Designing a nanobody against a MucR family regulator

The target is a MucR family transcriptional regulator from Telmatospirillum sp.

Target sequence: APAVSIRKSVRPDAITCLECGKELSMLKRHIATDHGLSPAEYRAKWSLPSDYPMTAPDYAARRSELALKIGLGRKPTPEVAEVKVRKPRAKKKV

Starting nanobody, numbered sequentially along the chain: QVQLVESGGGLVQAGGSLRLSCAASGRTSSISRTGWFRQAPGKEREFVAAIFSFVDLTYYADSVKGRFTISRDNAKNTVYLQMNSLKPEDTAVYYCAAGGSWTARFGEGDFDYWGQGTQVTVSS

Modelled complex:
Amino acid sequence: APAVSIRKSVRPDAITCLECGKELSMLKRHIATDHGLSPAEYRAKWSLPSDYPMTAPDYAARRSELALKIGLGRKPTPEVAEVKVRKPRAKKKV
Amino acid sequence: QVQLVESGGGLVQAGGSLRLSCAASGRTSSISRTGWFRQAPGKEREFVAAIFSFVDLTYYADSVKGRFTISRDNAKNTVYLQMNSLKPEDTAVYYCAAGGSWTARFGEGDFDYWGQGTQVTVSS
């Protein structure tokens, strides 16, 4: 049985390991080191979706924003007027 | 390969309530999160609320916290937005959006599938 319910296993800033109940912002190293499981093995063991997260959603968002900022360089965030005119409409329908 | 259809919009008096529905079809197993956005005339589309699949995790824009509630019915592949204490400022076209990311980034570019929109008009 899992250490916590799967429904409650992901919070904005933490994921609870289903093996042992430890709360972490990044799960991959913990399950490898402490439980001998890859992400795929962990997801299969607990019947989780293949995209079940290994990183807490808020932590992942912060890392993603930092990566974009490094890639963009010197652009000031409040003066990027192109951002407000950039309207990707191609994803409205399938 | 996911289709989203919104319903439940309409005209309501200030202080009233509406419930929007977003029914998903197609490859719904690829959806990790569903969100609501809204766009008032002359304004940019803005994030309203999101809910993640399989877990009890929801996010809300500050402007709607305490008034709007996002929920889902997995058996019907449907996500709901309960809108209470509506204000004229909530008048907008409301769009359902879905994607496969577990990141708490809620820009338009962060969602892969979009519905056609449903109009919500709040009169004073």

None of these binders has been made or tested, so all structures and effects on binding are computed predictions.

What happens when the binder's CDR2 takes F to W at position 54 and V to D at position 55? The pair is predicted to be very harmful. In the starting design, F54 rests against target P49 and V55 against target R7 and V10, whereas the variant cannot be placed reliably. Tryptophan may be too bulky, or aspartate too polar to lie beside a valine.

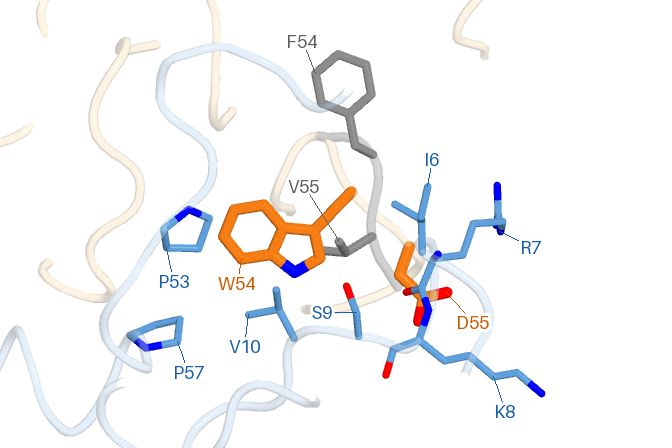
The swaps at binder positions 54 and 55 near target R7 and V10, with old side chains gray, new ones orange and target residues blue. Here and below, any dashes link polar atoms that lie close in one sampled model; the description keeps to bonds found in a majority of the models.

How does the binder fare with F to D at position 54, Y to I at position 59 and D to W at position 112? It is far less likely to bind, by the model. Originally F54 touches target P49, Y59 touches target P12 and hydrogen-bonds to target D58, and D112 has no stable partner. No dependable complex emerges, perhaps because two aromatic rings that lay against prolines are gone.

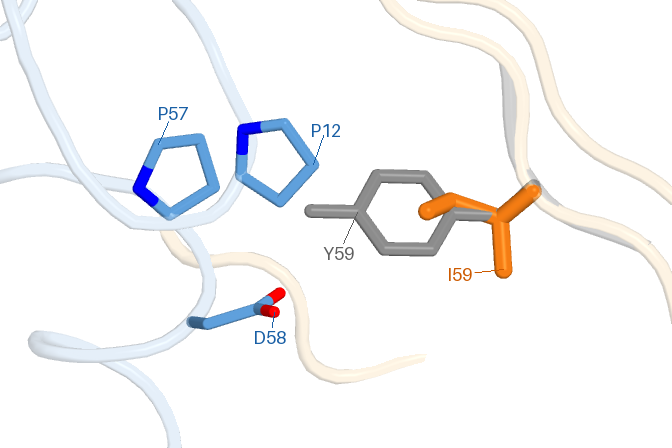
Y to I at binder position 59, with target P12, P57 and D58.

What about D to L at position 56 with Y to L at position 59? This trial is predicted to be severely damaging. Binder D56 holds target R7 through a salt bridge and a backbone hydrogen bond, while Y59 bonds to target D58. The variant's placement is uncertain, but leucine can supply neither the charge nor the hydroxyl, a plausible cause.

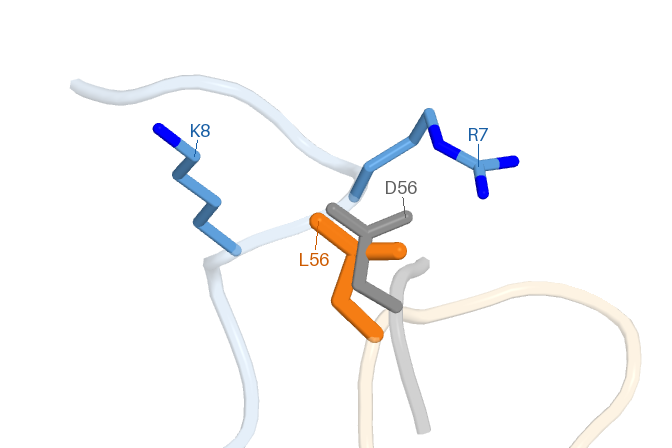
D to L at binder position 56, with target R7 and K8.

What follows from Y to D at position 59 and Y to F at position 113? By the model, binding becomes much less likely, and no clear arrangement is found. Binder Y113 has no lasting target contact, so suspicion falls on position 59. Aspartate there would remove the ring from target P12 and bring a negative charge toward target D58.

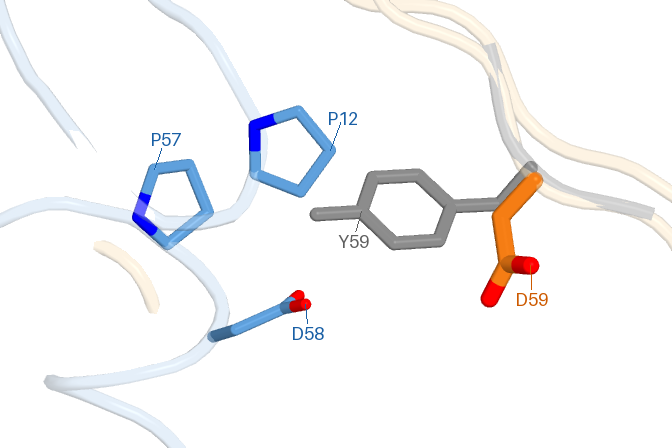
Y to D at binder position 59, with target P12, P57 and D58.

How do D to W at position 56, W to H at position 102 and D to T at position 112 work together? They are predicted to be harmful, though less drastically than the preceding swaps. In CDR3, W102 lies against target D51 and P53 and hydrogen-bonds to the D51 backbone. The new contacts are unclear, but histidine offers less surface, and losing D56 would also cost the salt bridge to target R7.

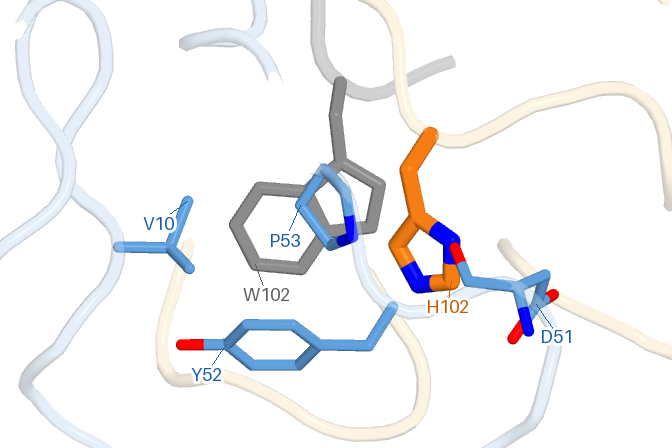
W to H at binder position 102, with target V10, D51, Y52 and P53.

What is the effect of F to I at position 54, G to R at position 100 and G to P at position 109? The combination is predicted to be helpful, and it becomes the working design. The binder shifts, and I54 reaches target Y52 as well as P49. Where G100 only grazed target D51, R100 lies against it, forms a salt bridge with it and hydrogen-bonds to target S50. P109, like the glycine before it, has no stable contact. The new charge pair is an appealing explanation, though this trial cannot divide the credit.

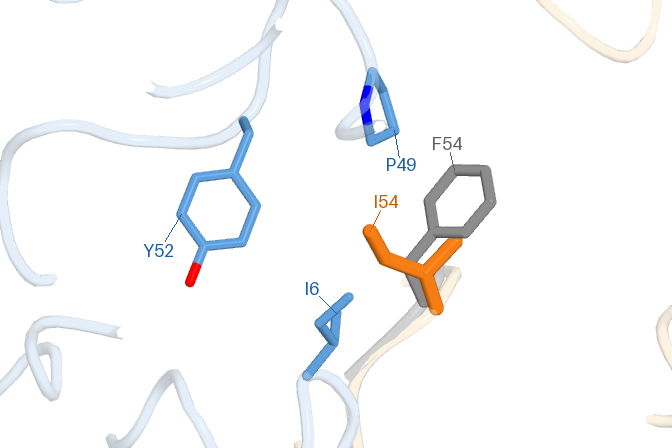
F to I at binder position 54, with target I6, P49 and Y52.

How does this working design respond to L to Q at position 57 and F to E at position 106? It becomes far less likely to bind, by the model, with no trustworthy placement. Binder L57 sits against target R11, P12 and P57, and polar glutamine may suit those prolines poorly. F106 has no regular target contact here, so contacts cannot explain any part it plays.

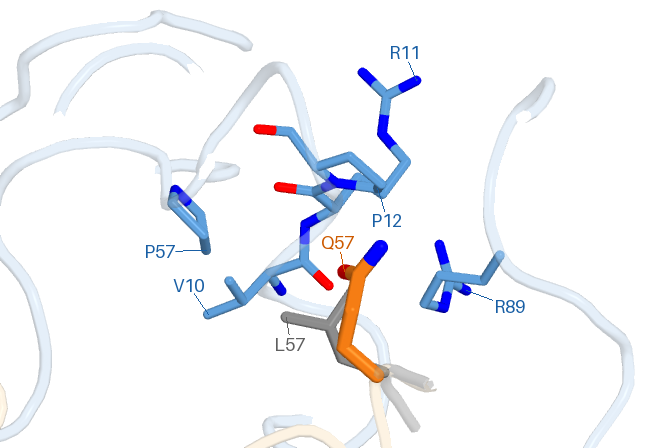
L to Q at binder position 57, with target R11, P12 and P57.

What comes of D to E at position 56 and A to K at position 104? Heavy damage is predicted, and the complex is left unresolved. In the working design, D56 pairs with target R7 and K8, while A104 nestles against target P57 and D58, its backbone bonded to that of P57. Glutamate keeps the charge but may overreach, and lysine may not fit where alanine does.

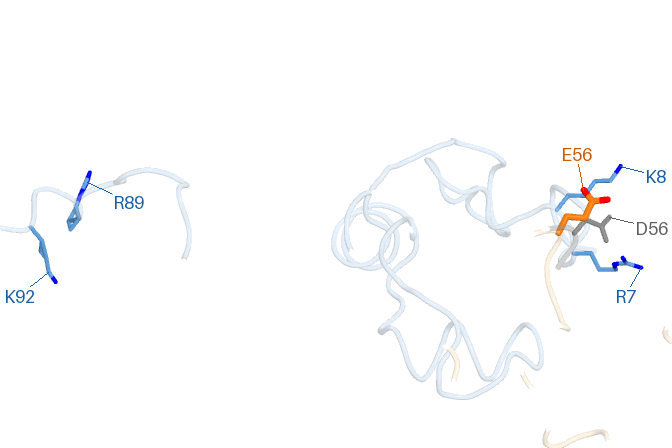
D to E at binder position 56, with target R7 and K8.

What about T to A at position 58 with G to N at position 99? This pair is predicted to be advantageous, and both swaps join the working design. Neither position touches the target consistently before or after, so direct contacts do not explain the gain. The binder does shift, which may reflect altered loop shapes.

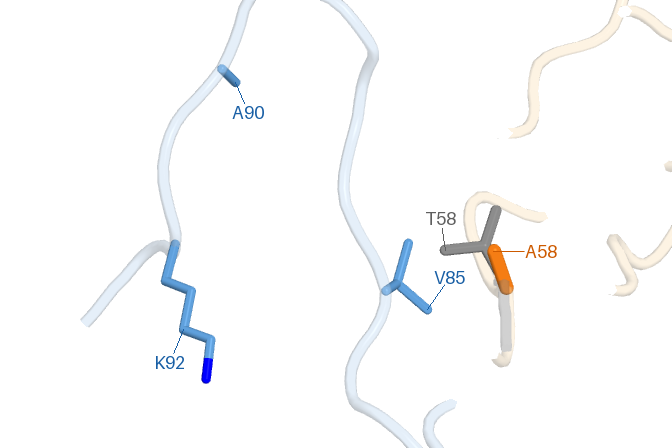
T to A at binder position 58, with target V85, A90 and K92.

What happens with V to E at position 55, D to Q at position 56 and R to H at position 100? The set is predicted to be very harmful and yields no convincing complex. Glutamate puts a charge where V55 meets target R7 and V10. Glutamine and mostly neutral histidine probably give up salt bridges in both loops, from D56 to target R7 and K8 and from R100 to target D51.

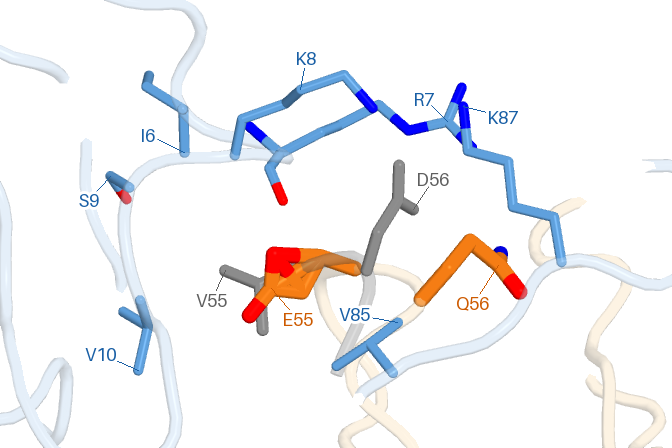
V to E at binder position 55 and D to Q at 56, with target R7, K8 and V10.

How do F to V at position 106 and G to F at position 107 fare? By the model, the variant is much less likely to bind. Neither original residue holds a steady target contact, and the new placement is uncertain, so contacts offer no explanation. Glycine allows unusual backbone angles, and replacing it might distort CDR3.

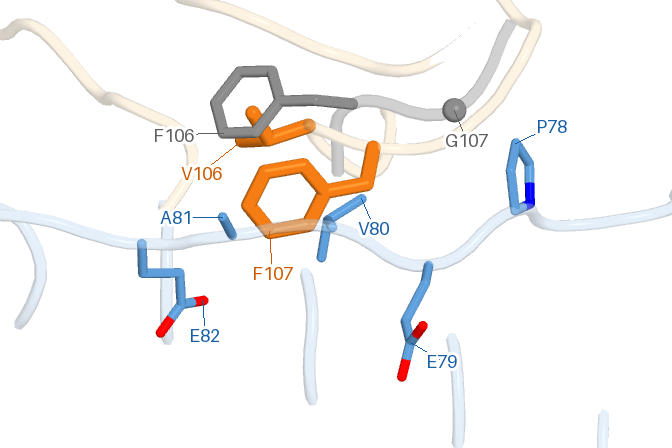
F to V at binder position 106 and G to F at 107, with target P78 through E82.

What if two earlier swaps are reversed, with R to G at position 100 and P to G at position 109? The reversal is predicted to be highly damaging. G100 merely brushes target D51, losing that salt bridge and the hydrogen bond to target S50, and position 109 loses a faint touch on target P76. The binder moves, and its T103 leaves target A61. This supports a role for R100, although proline's stiffening of the loop may matter too.

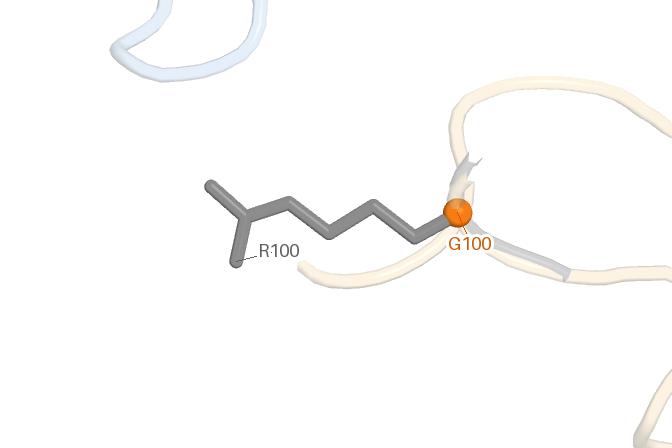
R to G at binder position 100, with no target residue near enough to draw.

What results from D to E at position 56 with L to Y at position 57? Binding is far less likely, by the model, and the variant has no reliable position on the target. Glutamate again may misalign the salt bridges to target R7 and K8. Equally, tyrosine may crowd target R11 and P12, where leucine fits.

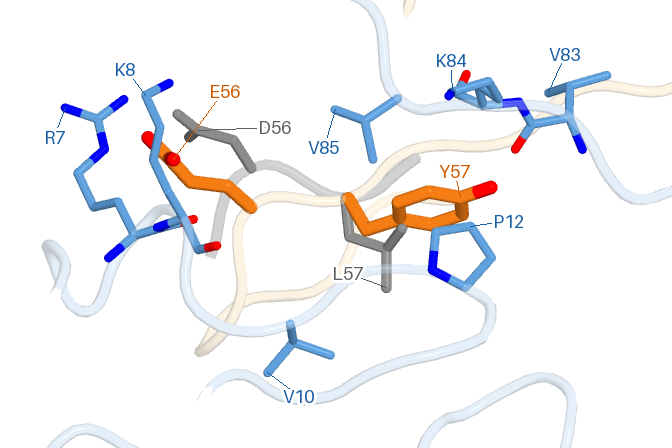
D to E at binder position 56 and L to Y at 57, with target R7, K8 and P12.

How does CDR3 take T to D at position 103, R to F at position 105 and G to L at position 107? These swaps are predicted to do great harm, leaving the interface undefined. In the working design, T103 rests on A60 and A61 of a target helix, while R105 hydrogen-bonds to target S64 and pairs with target E65. Aspartate probably suits the alanines poorly, phenylalanine cannot make arginine's polar bonds, and losing G107 may strain the loop.

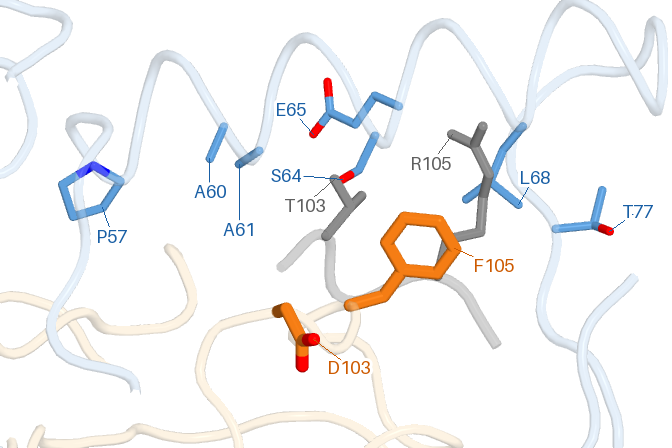
T to D at binder position 103 and R to F at 105, with target A60, A61, S64 and E65.

What do I to L at position 54 and D to Y at position 112 bring? The variant is more likely to bind, by the model, and becomes the working design. L54 keeps target P49 and Y52 and adds target I6, while position 112 still has no regular partner. As the binder shifts, its F47 meets target P76, its I51 meets target A81, and its A58 forms a backbone hydrogen bond with target E79. Binder S32 loses its bond to target D51, and binder L57 leaves target R11. Leucine's shape may suit the nonpolar patch better, but either swap could drive the change.

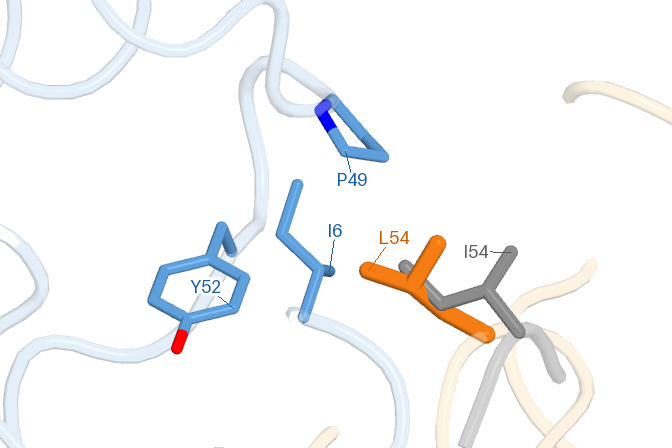
I to L at binder position 54, with target I6, P49 and Y52.

What about D to T at position 56, W to D at position 102 and F to H at position 106? The trio is predicted to be severely damaging, and no credible complex results. Threonine cannot keep the salt bridge to target R7. W102 covers target V10, D51 and P53 and hydrogen-bonds to D51, which an aspartate might instead repel. Histidine may also weaken the contact F106 now makes with target P76.

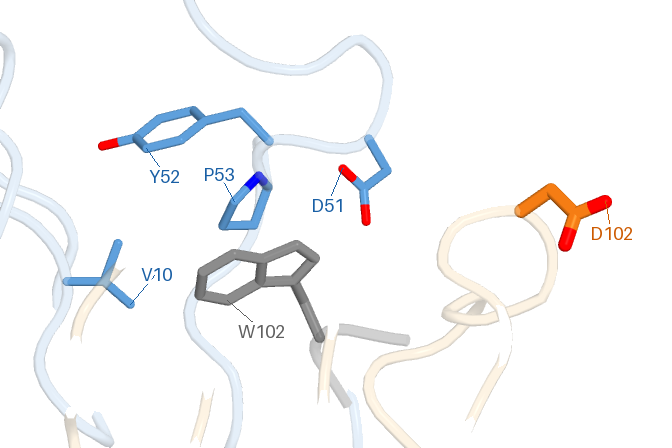
W to D at binder position 102, with target V10, D51, Y52 and P53.

The best design overall carries L54, A58, N99, R100, P109 and Y112. By the model, it is far more likely to bind than the starting nanobody, and its interface is predicted with confidence.

Final sequence: QVQLVESGGGLVQAGGSLRLSCAASGRTSSISRTGWFRQAPGKEREFVAAIFSLVDLAYYADSVKGRFTISRDNAKNTVYLQMNSLKPEDTAVYYCAANRSWTARFGEPDFYYWGQGTQVTVSS

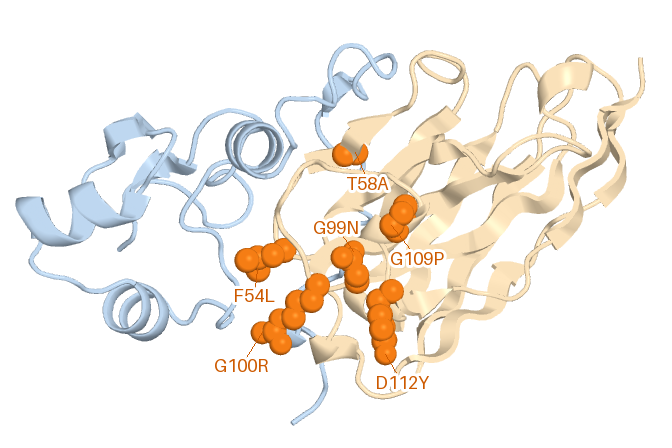
The whole final complex, with the target pale blue, the binder pale orange and side chains that differ from the start as orange spheres.

What, then, does this target want from a binder? In CDR2, the predictions favor nonpolar side chains of moderate size: L54 against target I6, P49 and Y52, V55 against target R7 and V10, and L57 against target P12. They also favor aspartate at 56 for target R7 and tyrosine at 59 for target D58. In CDR3, they favor arginine at 100 and tryptophan at 102 around target D51, small residues at 103 and 104 along the target helix, with R105 beside them, and phenylalanine at 106 on target P76. The modelled interface extends through backbone bonds from binder A58, Y60 and R72 to target E79, T77 and K84, and salt bridges from binder D62 to target R74 and binder D73 to target K84 and R86.

The predictions disfavor acids at the nonpolar contacts, smaller replacements for Y59 or W102, bulk at position 107, and replacing D56, even with glutamate. Because every trial combines swaps, each of these single-position preferences remains an inference.